Researcher: The site to be covered on trans-aconitate 2-methyltransferase from Stieleria varia is mostly loops, mixing aromatic rings, charges and exposed backbone. A binder has to bury the nonpolar parts while replacing the hydrogen bonds that the polar parts make with water.

The target sequence is: MPEEAFWETLFDVDEIVDAFGWTGTDEPRDRHAIEFGCGYGSFTAALKDVFRGRLDCFELEPEMICRTKARIPEGCSTVHFHALDFLAEPWPSESRGAEVAILFHMLHLDDPLSLLRRVSEHLAPGGTLAVLHWRSDRETPRGPAMNTRPTLADLEHWADELNARSLTTLNLTRSPHHFAASIELP

The starting minibinder, 66 residues long, is: QFSEEELADFYARRMGVSEEAAERAARGDMSEEELRRARGAYYSSNLTQEESEMLRQLLRIAEENQ

How are its mutants judged?

Modeller: Every structure and every effect on binding here comes from computation, with nothing measured. Each mutant is made from the best design so far, called the reference, and compared with it.

Researcher: What does Ser45Asn do in the binder?

Modeller: Ser45, in the loop between helices 3 and 4, hydrogen-bonds to target Trp134 and pairs backbone to backbone with target Gly143. The mutant is predicted to bind more weakly. It has no reliable placement on the target, so I can only infer that the larger amide fits poorly where the hydroxyl sits.

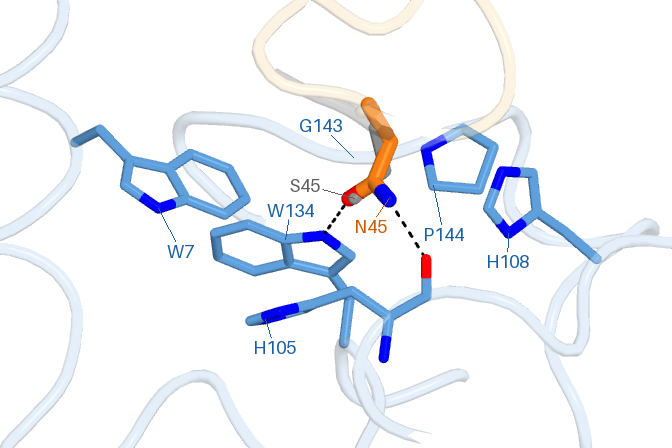
Ser45Asn near target Trp134 and Gly143, with the old side chain gray, the new one orange and target residues blue. Throughout, dashed lines are the polar contacts of just the one model drawn; a bond that most other predictions lack is treated as absent in the text.

Researcher: And Tyr42Ile, in helix 3?

Modeller: Tyr42 rests against target His108 and hydrogen-bonds to it through its own backbone. The substitution brings a large predicted loss, and the bound arrangement becomes uncertain. A short, branched side chain may be unable to replace the broad phenol ring.

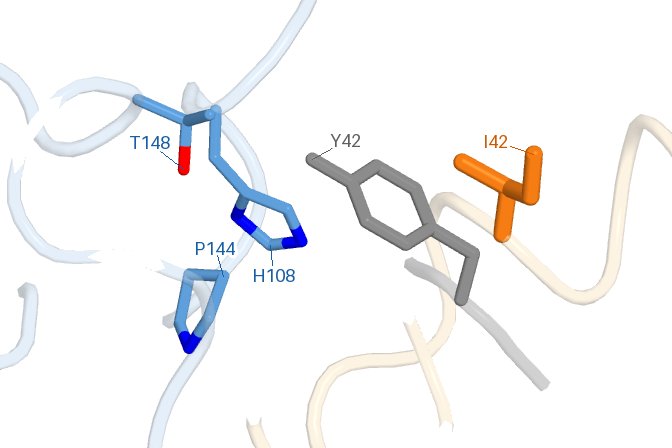
Tyr42Ile beside target His108, Pro144 and Thr148.

Researcher: What about Leu47Gln, in the binder's loop?

Modeller: Leu47 shares a backbone hydrogen bond with target Gly143. Predicted affinity rises, and this mutant becomes the reference. Gln47 makes the same bond, so the contacts don't explain the gain. A polar side chain might simply suit this loop position better.

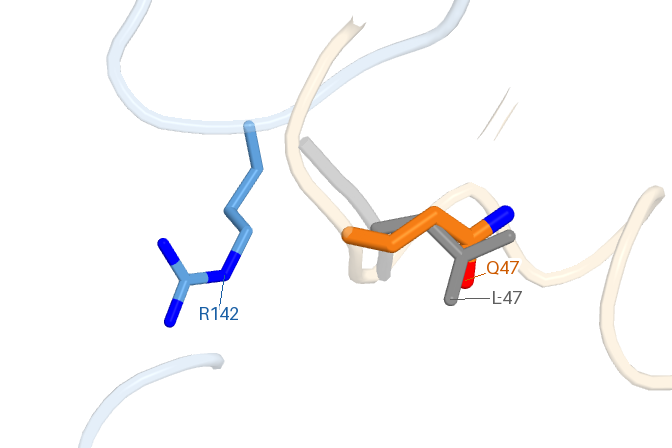
Leu47Gln beside target Arg142.

Researcher: How does Tyr43Leu fare?

Modeller: Tyr43, in helix 3, lies against target Leu87 and Leu109. The mutant outperforms the reference in silico, so Leu43 is carried forward with Gln47. The old contacts give way to a hydrogen bond from its backbone to target His108. Perhaps the smaller hydrophobic side chain lets the helix settle closer.

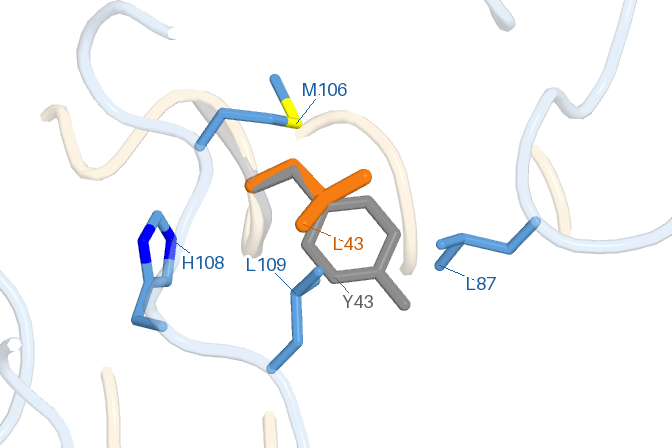
Tyr43Leu among target Leu87, Met106, His108 and Leu109.

Researcher: What happens with Glu53Phe, in helix 4?

Modeller: Glu53 leans on target Ala145. Predicted affinity falls sharply. Phe53 finds no lasting partner, and although binder Tyr42 gains a hydrogen bond to the backbone of target His108, binder Gln49 loses its backbone bond to target Gly143 and its packing with Met146. The bulky ring may disturb how helix 4 sits.

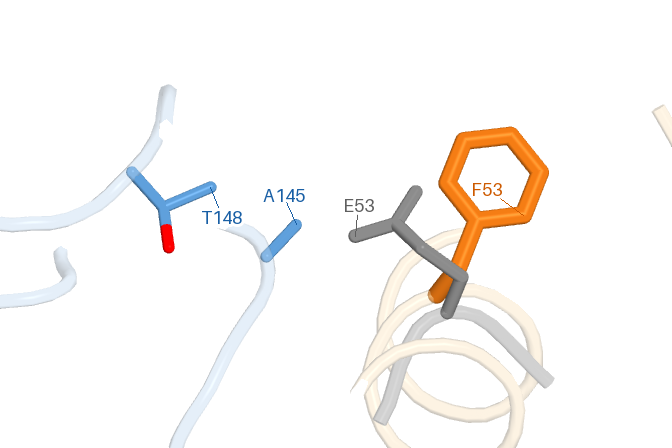
Glu53Phe near target Ala145 and Thr148.

Researcher: And its neighbour, Ser52Leu?

Modeller: Ser52 sits against target Pro144. This mutant is predicted to bind far more weakly. Leu52 touches both Gly143 and Pro144, and salt bridges appear elsewhere, but binder Ser45 loses its backbone bond to target Gly143, and binder Asn46 its hydrogen bonds to target Glu3 and Arg142. The extra bulk probably levers the binder's loop out of place.

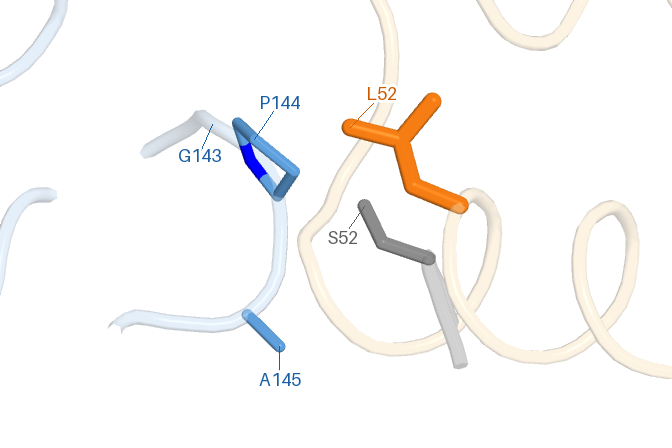
Ser52Leu beside target Gly143, Pro144 and Ala145.

Researcher: What does Arg37His do?

Modeller: Arg37, in helix 3, only grazes target Glu61. Predicted affinity is essentially unchanged, and the reference stays. His37 hydrogen-bonds to Glu61, and binder Tyr42 to the backbone of target His108. These bonds may do little more than repay the cost of displacing water.

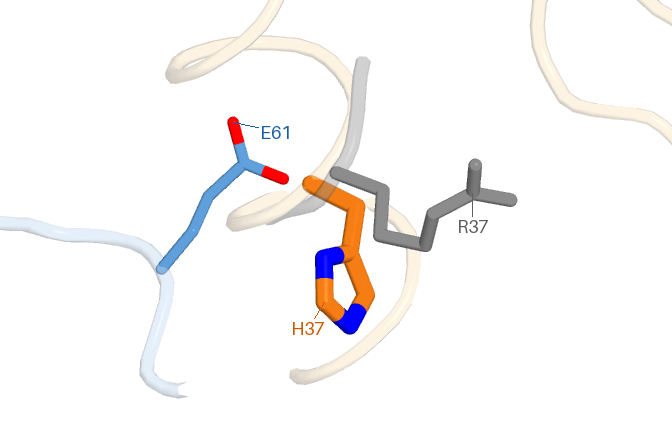
Arg37His beside target Glu61.

Researcher: How about Glu53Asp?

Modeller: Glu53, again, contacts target Ala145. The mutant performs about as well as the reference in silico and is not adopted. The shorter Asp53 hardly reaches Ala145, suggesting that this contact matters little and that phenylalanine's trouble lies in its bulk or lack of charge.

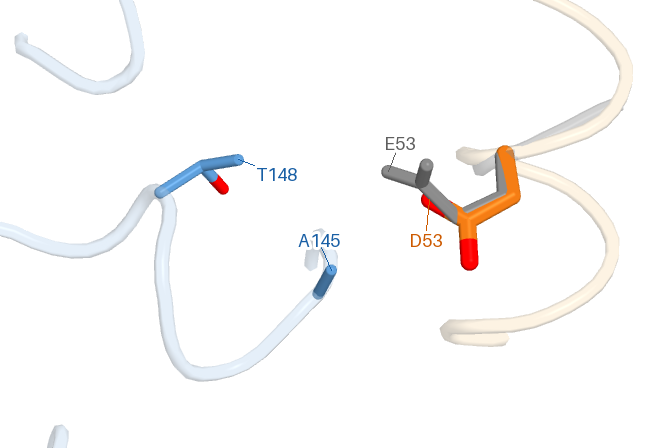
Glu53Asp near target Ala145 and Thr148.

Researcher: What comes of Gln49Lys?

Modeller: Gln49, in helix 4, hydrogen-bonds to target Glu139 and to the backbones of Gly143 and Met146, while lying along Pro144, Ala145 and Met146. The predicted loss is large. Lys49 forms a salt bridge with Glu139 and still touches Ala145, but the other contacts go. A positive charge may be hard to accommodate against this loop, near target Arg149, even with an acidic partner available.

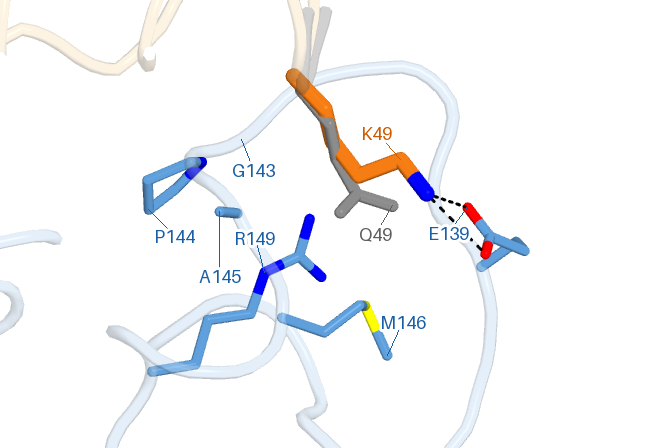
Gln49Lys among target Glu139, Ala145, Met146 and Arg149.

Researcher: And Tyr42His?

Modeller: Tyr42 still has its packing and backbone hydrogen bond with target His108. The mutant underperforms badly in silico, with no dependable pose to inspect. Since isoleucine also fares poorly, I infer that neither a small aromatic ring nor a branched hydrocarbon supplies tyrosine's size and shape.

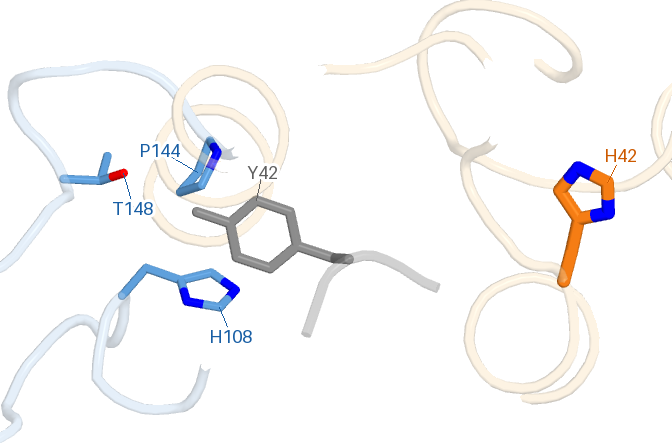
Tyr42His, laid onto the reference pose, near target His108, Pro144 and Thr148.

Researcher: What about Ser44Ile?

Modeller: Ser44, at the end of helix 3, just brushes target Trp7 and His105. The mutant is predicted to bind more tightly and becomes the reference, adding Ile44 to Leu43 and Gln47. Ile44 nestles against target Trp7, Gly39 and Tyr40, probably burying nonpolar surface that serine leaves uncovered. Binder Asn46 now also packs against target Tyr40 and shifts its hydrogen bond with target Glu3 to that residue's backbone, while binder Ser52 gains one to the backbone of target Gly143.

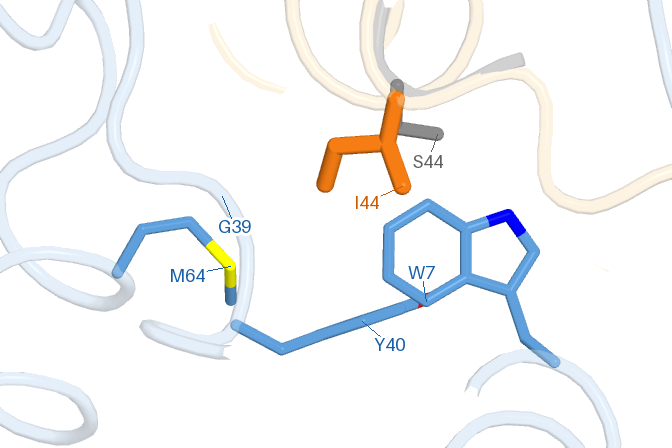
Ser44Ile among target Trp7, Gly39, Tyr40 and Met64.

Researcher: How does Gln49Pro compare?

Modeller: Gln49 retains its network with target Glu139 and the stretch from Gly143 to Met146. Predicted affinity holds about level, and glutamine stays. Pro49 only skims that loop, binder Ser52 loses its bond to target Gly143, binder Glu53 leaves target Ala145, and binder Arg14 approaches the like charge of target Arg142. The contacts don't explain this tolerance. It does suggest that lysine's penalty involves more than losing glutamine's hydrogen bonds.

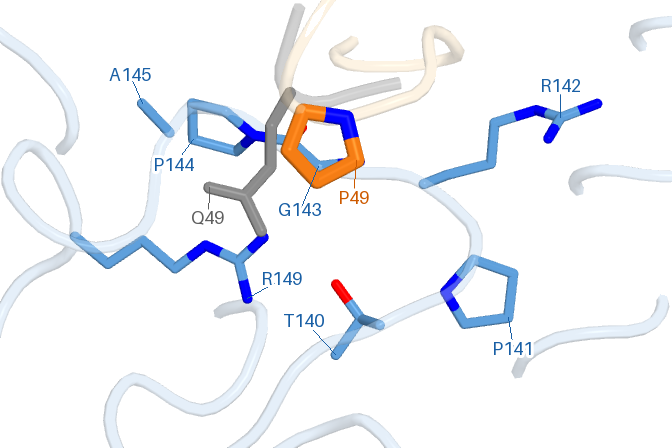
Gln49Pro beside target Thr140 through Ala145, and Arg149.

Researcher: What does Arg60Lys do?

Modeller: Arg60, further along helix 4, has no persistent contact with the target. There is no appreciable predicted change, so the reference stands. Lys60 has no partner either, and keeping the charge away from the interface presumably disturbs little.

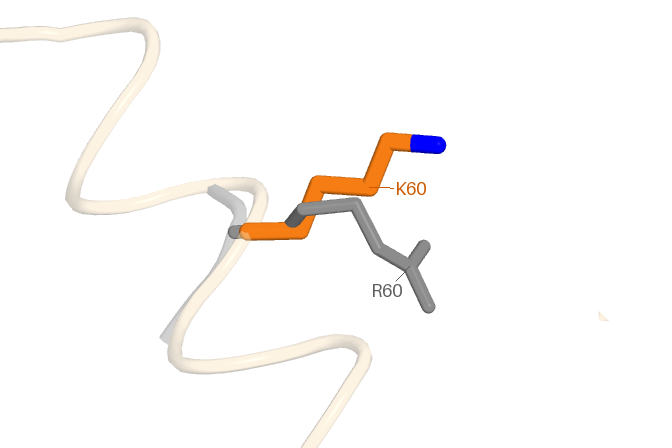
Arg60Lys, with no target residue near enough to draw.

Researcher: And Ser52Ala?

Modeller: Ser52 now touches target Pro144 and hydrogen-bonds to the backbone of Gly143. The mutant roughly matches the reference in silico, and serine is retained. Ala52 keeps the Pro144 contact without the hydrogen bond, while binder Gln49 loses its backbone bond to Gly143 and its packing with Pro144. Set beside leucine, this suggests that small size matters more here than the hydroxyl.

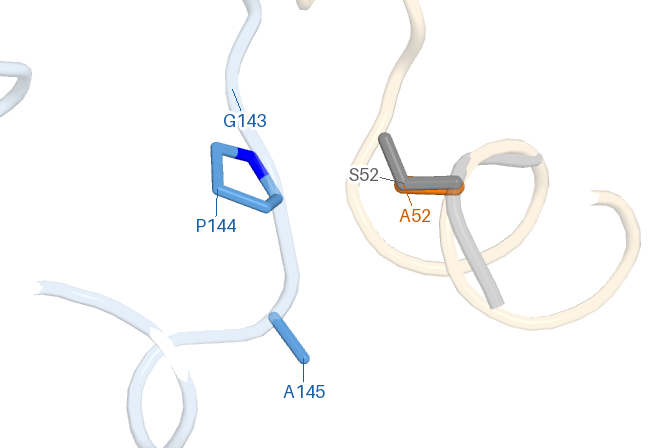
Ser52Ala beside target Gly143, Pro144 and Ala145.

Researcher: What happens with Ser45Met?

Modeller: Ser45 hydrogen-bonds to target Trp134 and meets Gly143 through both packing and a backbone bond. Predicted affinity falls steeply. Met45 touches target Trp7, His105, His108, Trp134 and Pro144, but makes neither hydrogen bond. Despite some new contacts elsewhere, binder Leu43 loses its bond to target His108, and binder Ile44 comes away from target Trp7 and Gly39. The long side chain seems to crowd its neighbours out of position.

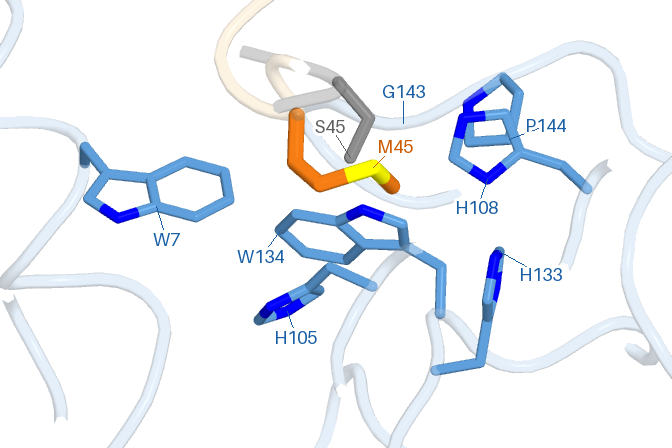
Ser45Met among target Trp7, His105, His108, Trp134 and Pro144.

Researcher: And Ser45Pro?

Modeller: The same serine links to target Trp134 and Gly143 are involved. The result is a large predicted loss. Pro45 rests on target Trp7 and His105, and binder Leu43 and Ile44 lose the same contacts as with methionine. Proline has neither a hydroxyl nor a backbone NH to donate. With asparagine and methionine, it points to a position that needs a very small residue able to hydrogen-bond.

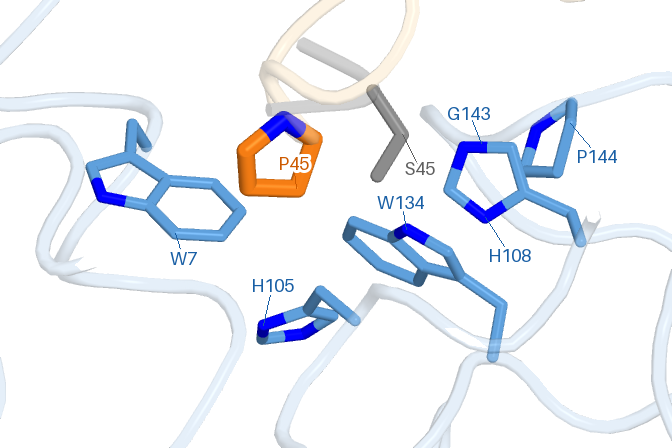
Ser45Pro near target Trp7, His105, Trp134 and Gly143.

Researcher: Which design comes out best overall?

Modeller: The one carrying Tyr43Leu, Ser44Ile and Leu47Gln. It is predicted to bind far more tightly than the starting design, and its interface is modelled with confidence.

Its sequence is: QFSEEELADFYARRMGVSEEAAERAARGDMSEEELRRARGAYLISNQTQEESEMLRQLLRIAEENQ

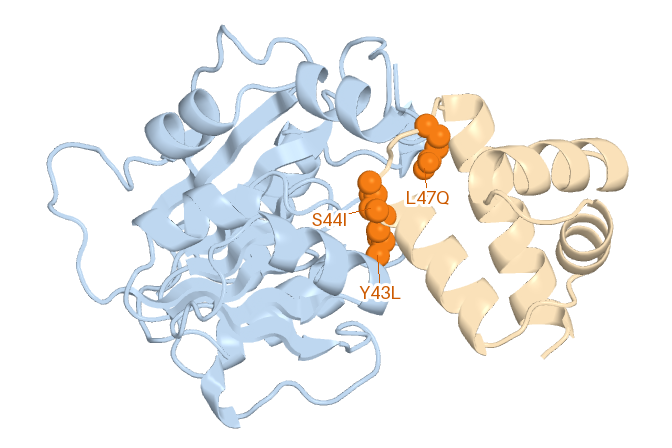
The whole final complex, with the target pale blue, the binder pale orange and the side chains from Tyr43Leu, Ser44Ile and Leu47Gln as orange spheres.

Researcher: So what does this target want from a binder?

Modeller: The predictions favor an interface centred on the end of helix 3 and the loop after it. They favor tyrosine at binder position 42 against target His108, leucine at 43 against target Met106, and isoleucine at 44 over target Trp7, Gly39 and Tyr40. In the loop, they favor serine at 45, bonded to target Trp134 and Gly143, and glutamine over leucine at 47, where the contact is through the backbone. Binder Asn46 hydrogen-bonds to target Glu3, Tyr40 and Arg142, and binder Arg36 and Arg56 form salt bridges with target Glu61 and Asp110 respectively, though no mutant tests those positions.

On helix 4, the predictions favor serine or alanine at 52, accept glutamine or proline at 49, and take either acidic residue at 53. They argue against replacing Tyr42 or Ser45, and against lysine at 49, leucine at 52 or phenylalanine at 53. Added hydrophobic bulk brings a predicted gain where there appears to be room, as at 44, and a predicted loss where it seems to disturb the close fit around target Gly143.